Target, a JAB domain-containing protein from Archaea: MSFRFKKELLEALCDACRQVYPNEFLALLGVKKDKGLVEEFVAVPAEFGRNFSSYRLDLLPIDSSIVGSIHSHPSASANPSIQDLKVFARGKVNLIIAFPFDLKTIKAFDNHGKELEIVME

Starting nanobody, numbered sequentially along its chain: QVQLVESGGGLVQAGGSLRLSCAASGFTIRTSLSAWYRQAPGKEREWVAAIKPLTGTTKYADSVKGRFTISRDNAKNTVYLQMNSLKPEDTAVYYCYVLLNSEYWGQGTQVTVSA

The predicted pose of the binder on its target:
Amino acid sequence: MSFRFKKELLEALCDACRQVYPNEFLALLGVKKDKGLVEEFVAVPAEFGRNFSSYRLDLLPIDSSIVGSIHSHPSASANPSIQDLKVFARGKVNLIIAFPFDLKTIKAFDNHGKELEIVME
Amino acid sequence: QVQLVESGGGLVQAGGSLRLSCAASGFTIRTSLSAWYRQAPGKEREWVAAIKPLTGTTKYADSVKGRFTISRDNAKNTVYLQMNSLKPEDTAVYYCYVLLNSEYWGQGTQVTVSA
């Protein structure tokens, strides 16, 4: 399955990464009516880490539209770590946004860690 | 230095209306999940309404659906809860909640609905 991304979404994710820097930003990615278009995200607090399955889901609208994740790197490298690859296995599409957090520093990966092309709308 | 400042609570008769405000500073409300929770005396805090970042998709607890409306004014960096057709069982302390890199809570505002 391939995904397209709302440009406004990617820009907002970059803004969020910049707002919390030097802390990590972590969020879940969502789709709405168009199941191939990523247009929503919901932040996950960094203190809960990537083990968000124990996270307080009662605080979020329950939504079966979650398709993947995004997290930031405080370095200029958007290359996934070994730990990132373990998290990617749970999502269909995964983004890493690296410092200085603009559209050029985003890489996308599938659930196996294979780099994907980012298609914007 | 994220701050949430709630206002608009008070005493109102059943059937009345109130509008709660949550003014945010230190971050952009547009890119966060915002919500309202409430806690009645002797009860656990319960979720009331939420508004998602960007799209502004809203969700409501069944007990308030059709009576309460959550909204966001991005220019004022403020989240609102419009409460209509208020009932005595809506009496509670209402808390603003924002989810960003952490959970942030306001200090709460009292809403009291008299018969």

All structures and changes in binding described here were predicted, not measured.

The first candidate put serine in place of Asn101 in the binder's CDR3 loop, a substitution predicted to be harmless. Both residues rested against target Val20 and made a backbone-to-backbone hydrogen bond with target Ala46, a bond that needs no particular side chain. The starting design remained the parent sequence.

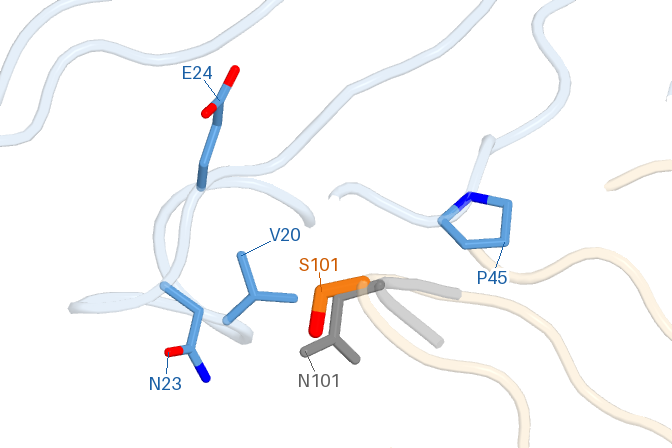
Serine (orange) in place of Asn101 (gray), with target Val20, Asn23, Glu24 and Pro45 in blue. These views use one predicted model apiece and draw its polar contacts as dashes; the text goes by what most predictions agree on, which may be fewer bonds.

Tryptophan in place of Tyr97, together with aspartate in place of Ser102, left predicted binding about the same. Tyr97 had only grazed target Leu59, and the larger ring found no steady partner. Aspartate lost the serine's hydrogen bond to target Glu47. Neither substitution was kept.

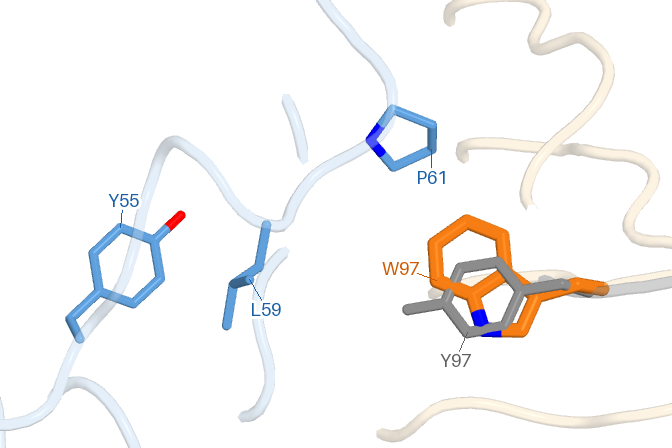
Tryptophan in place of Tyr97, with target Tyr55, Leu59 and Pro61.

With asparagine in place of Leu33 in CDR1 and isoleucine in place of Tyr97, the nanobody was predicted to bind far better. Leu33 had lain against target Val42, Leu60 and Pro61. Asn33 instead met Val42 and Ala43 and hydrogen-bonded to the Ala43 backbone, which a leucine side chain cannot do. Ile97 made nonpolar contact with target Leu59, while binder Trp47 engaged target Asp58. This candidate alone could not divide the credit, and both substitutions entered the parent sequence.

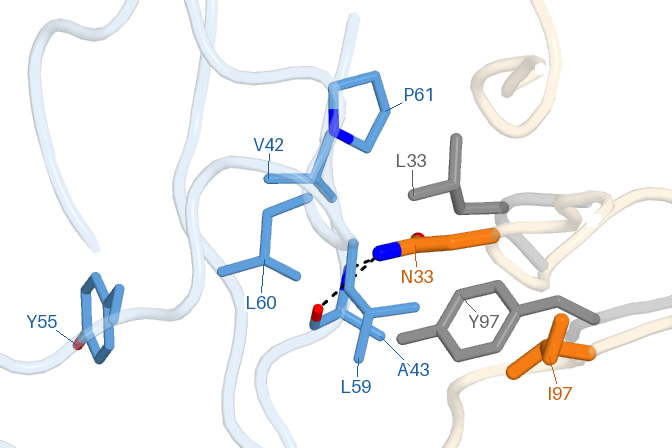
Asparagine in place of Leu33 and isoleucine in place of Tyr97, with target Val42, Ala43 and Leu59.

Tyrosine in place of Phe27 in CDR1 was predicted to be harmful and was dropped. Either ring only brushed target Gln19, but binder Thr31 lost its hydrogen bond to that residue. The added hydroxyl may have unsettled the loop.

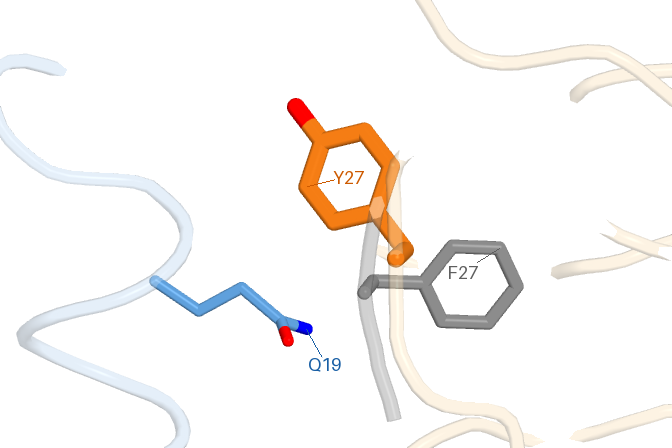
Tyrosine in place of Phe27, with target Gln19.

On its own, aspartate in place of Ser102 made little difference to the calculation and was not adopted. Both side chains sat at the fringe, near target Pro45. The bond from binder Thr31 to target Gln19 disappeared here too, so its loss probably did not fully explain the previous result.

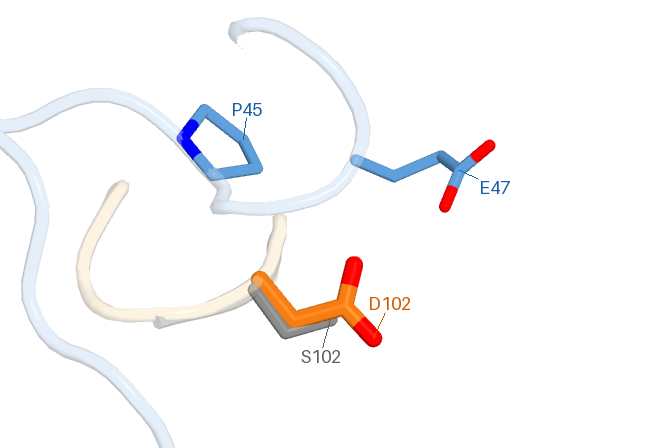
Aspartate in place of Ser102, with target Pro45 and Glu47.

A candidate with tyrosine in place of Asn33 and glutamine in place of Pro53 came out far behind in the prediction. Tyr33 leaned on target Leu60 and Pro61, giving up the bond to Ala43. In CDR2, proline had fitted against target Phe41 and Val42, whereas the polar glutamine held no lasting contact. Either loss could have mattered, and the parent sequence stood.

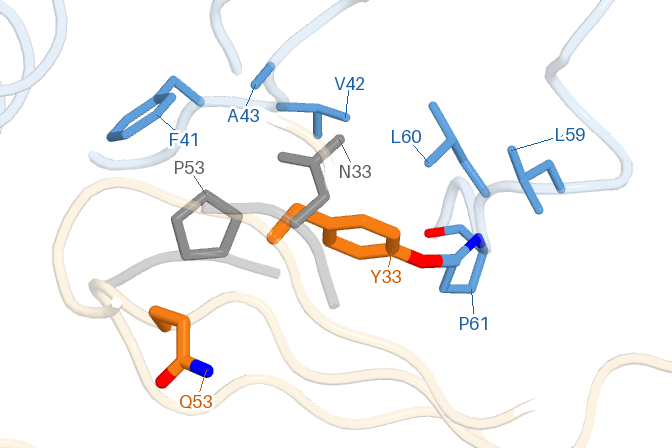
Tyrosine in place of Asn33 and glutamine in place of Pro53, with target Phe41, Val42, Ala43 and Pro61.

Leucine in place of Asn33, paired with serine in place of Asn101, was strongly disfavored by the calculation and discarded. Leu33 touched only target Pro61, with no bond to Ala43, and binder Trp47 and Lys52 lost their links to target Asp58 and Asp63, respectively. Ser101 preserved its position's contacts and had been harmless earlier, which pointed to position 33 as the likely cause.

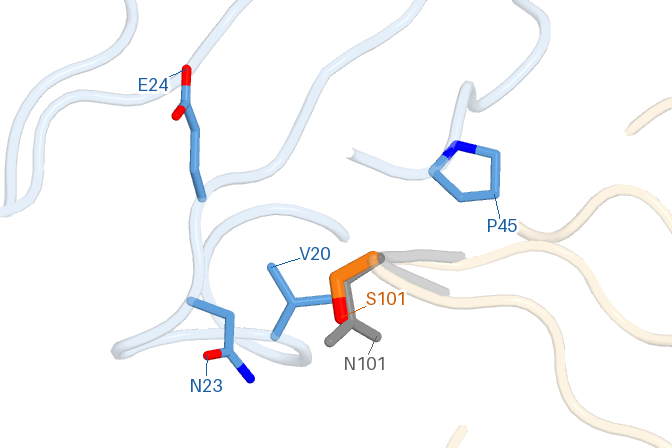
Serine in place of Asn101, with target Val20, Asn23, Glu24 and Pro45.

With only phenylalanine in place of Asn33, the nanobody was predicted to bind far worse. The ring reached target Val42 but could not hydrogen-bond to Ala43, and binder Trp47 lost its bond to the backbone of target Asp58. This substitution isolated the value of Asn33, which stayed, and suggested that a small polar group suited the spot better than hydrophobic bulk.

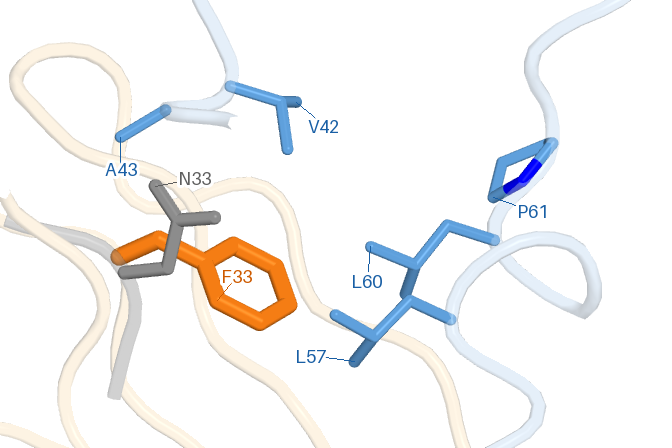
Phenylalanine in place of Asn33, with target Val42, Ala43, Leu60 and Pro61.

Leucine in place of Thr31 and valine in place of Asn101 together came out ahead in the prediction. Thr31 had touched target Ala12 and hydrogen-bonded to Gln19, while leucine spread along that helix over Ala12, Asp15 and Ala16. Binder Thr28 picked up a bond to Gln19. Val101 gave up the backbone bond to target Ala46 but kept Val20 and added Asn23. Broader nonpolar contact plausibly outweighed the lost bonds, and the pair joined the parent sequence.

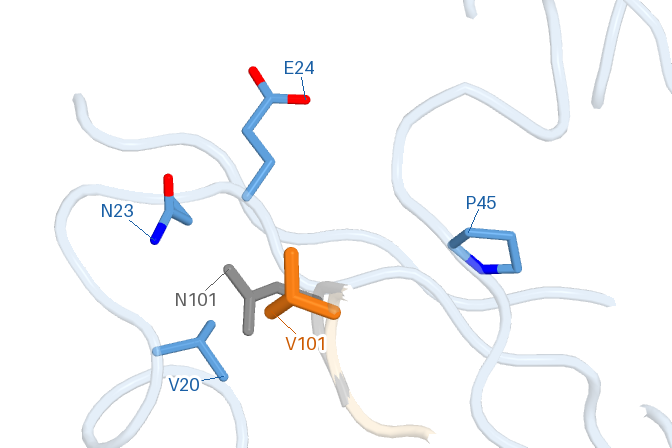
Valine in place of Asn101, with target Val20, Asn23, Glu24 and Pro45.

Phenylalanine in place of both Lys59 and Leu100 was predicted to be harmless but offered no gain. Phe59 lay against target Pro61, as the lysine had. Phe100 retained target Val20 and Phe25 and added Ala16, though leucine apparently covered this hydrophobic patch well enough. The parent sequence was unchanged.

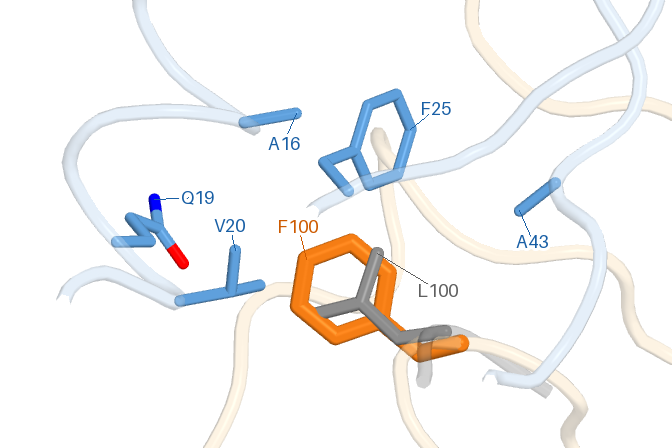
Phenylalanine in place of Leu100, with target Ala16, Val20 and Phe25.

The next candidate, with valine in place of Asn33 and phenylalanine in place of Glu103, was predicted to bind worse and was set aside. Val33 touched target Val42 and Pro61 without bonding to Ala43, and binder Tyr37 let go of target Asp58. Phe103 settled against target Pro45, Leu59 and Leu60, where glutamate had made only glancing contact, but this seemingly could not offset the losses.

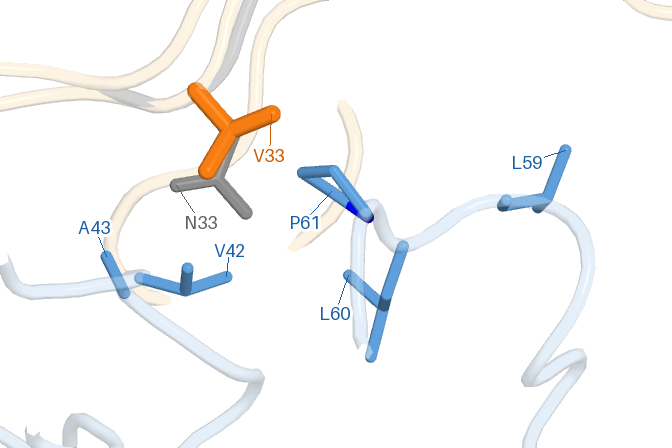
Valine in place of Asn33, with target Val42, Ala43 and Pro61.

Isoleucine in place of Phe27 was predicted to be helpful and became part of the parent sequence. Phenylalanine had skimmed target Gln19, and isoleucine had no stable target contact, so the contacts did not explain the gain. An effect on the shape of CDR1 was one possibility.

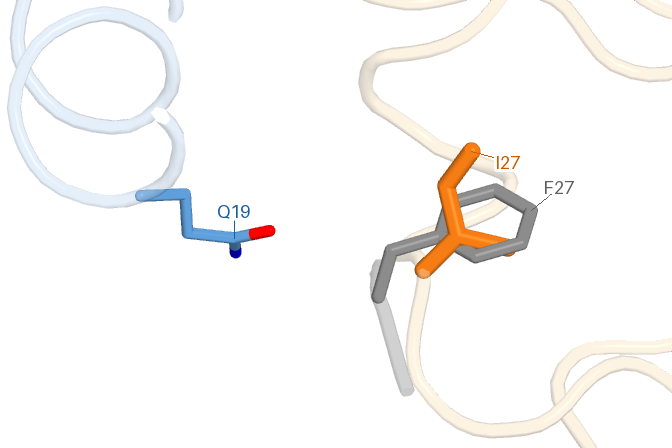
Isoleucine in place of Phe27, with target Gln19.

Leucine in place of Pro53, combined with arginine in place of Thr55, was predicted to be very harmful and was rejected. Pro53 had rested on target Phe41 and Val42, and Thr55 had hydrogen-bonded to target Glu40. The candidate could not be placed reliably on the target, leaving no new contacts to interpret. Losing proline's rigidity or crowding the turn with a long arginine might have disrupted CDR2.

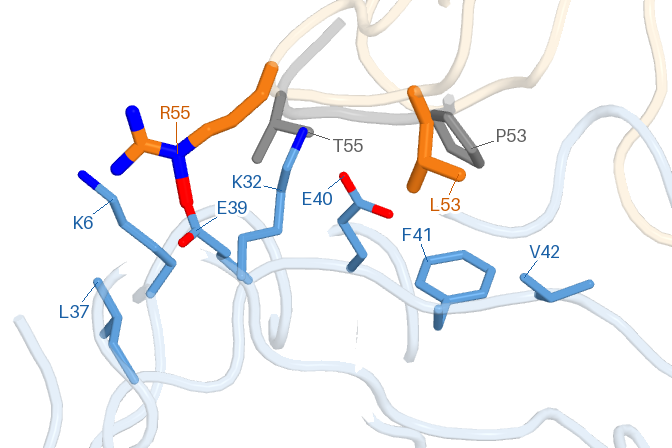
Leucine in place of Pro53 and arginine in place of Thr55, with target Glu40, Phe41 and Val42.

A candidate carrying leucine in place of Lys52 and isoleucine in place of Leu100 came out level in the prediction. Leu52 lost the salt bridges to target Glu40 and Asp63 but lay against Glu40, Val42 and Pro61. Ile100 kept target Val20 and Phe25 and added Ala16. The lysine's charge seemed dispensable here, perhaps because new contacts compensated. Neither substitution was carried forward.

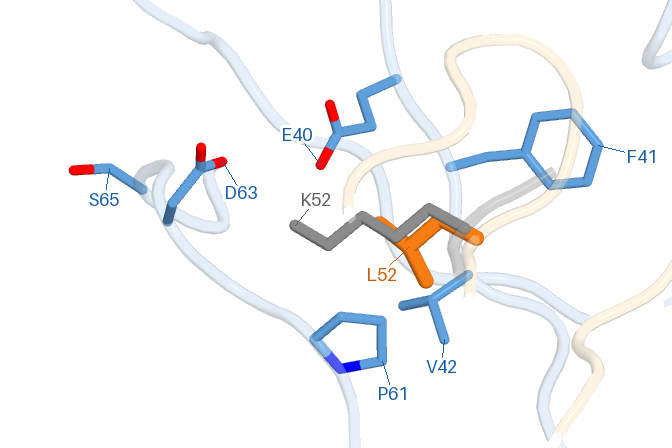
Leucine in place of Lys52, with target Glu40, Val42, Pro61 and Asp63.

Isoleucine in place of Val101 with tyrosine in place of Glu103 was neither favored nor disfavored by the calculation. Ile101 stayed on target Val20, reached Asn23 and restored the backbone bond to Ala46. Tyr103 traded a hydrogen bond to target Tyr55 and a salt bridge with Arg56 for contact with Pro45. Gains and losses may have cancelled, and the parent sequence was retained.

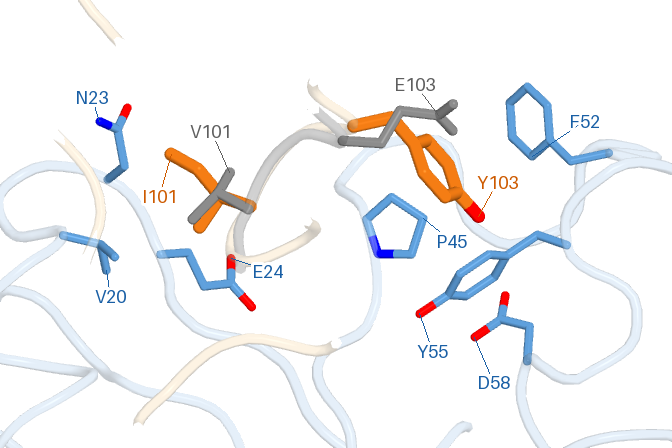
Isoleucine in place of Val101 and tyrosine in place of Glu103, with target Val20, Asn23, Pro45 and Tyr55.

Valine in place of Leu99 plus alanine in place of Glu103 was predicted to be harmless, though the pair was not kept. The shorter Val99 held target Pro45 but lost Ala43, and alanine dropped the polar links to target Tyr55 and Arg56. New contacts elsewhere, including binder Trp105 against target Leu59, may have made up the difference.

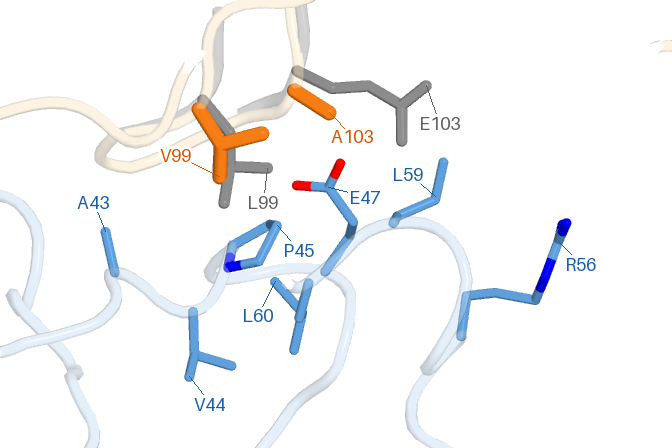
Valine in place of Leu99 and alanine in place of Glu103, with target Ala43, Pro45 and Arg56.

The best design overall carried Ile27, Leu31, Asn33, Ile97 and Val101. It had a confidently modelled interface and was predicted to bind far better than the starting nanobody.

Final sequence: QVQLVESGGGLVQAGGSLRLSCAASGITIRLSNSAWYRQAPGKEREWVAAIKPLTGTTKYADSVKGRFTISRDNAKNTVYLQMNSLKPEDTAVYYCIVLLVSEYWGQGTQVTVSA

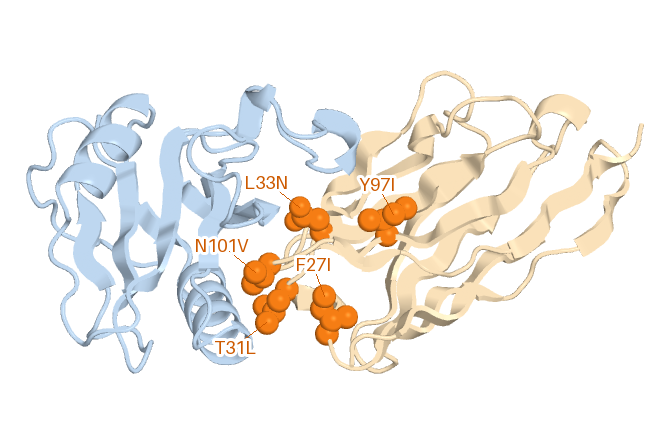
The final complex, with the target in pale blue, the binder in pale orange and the substituted side chains as orange spheres.

Most clearly, the predictions favored asparagine at binder position 33, where its amide could hydrogen-bond to the backbone of target Ala43. Every candidate that replaced it fell behind. They also favored aliphatic side chains around it: Leu31 on the target helix at Ala12 and Ala16, Ile97 on target Leu59, and Val101 on target Val20, although each arrived as half of a pair. At position 27, isoleucine was preferred to phenylalanine, and tyrosine was disfavored.

In CDR2, the modelled interface rested on nonpolar Pro53 and Leu54 against target Phe41, with the small polar Thr55 and Thr57 bonding to target Glu40. In CDR3, hydrophobic residues at 99 and 100 covered target Pro45, Val20 and Phe25, with some freedom in size. Charges at binder positions 52, 59 and 103 appeared replaceable, and no candidate with an added aromatic ring gained ground. The changes the predictions argued against most were a hydrophobic or aromatic residue at 33 and larger side chains in the CDR2 turn at 53 and 55, though the latter were tried only in combinations.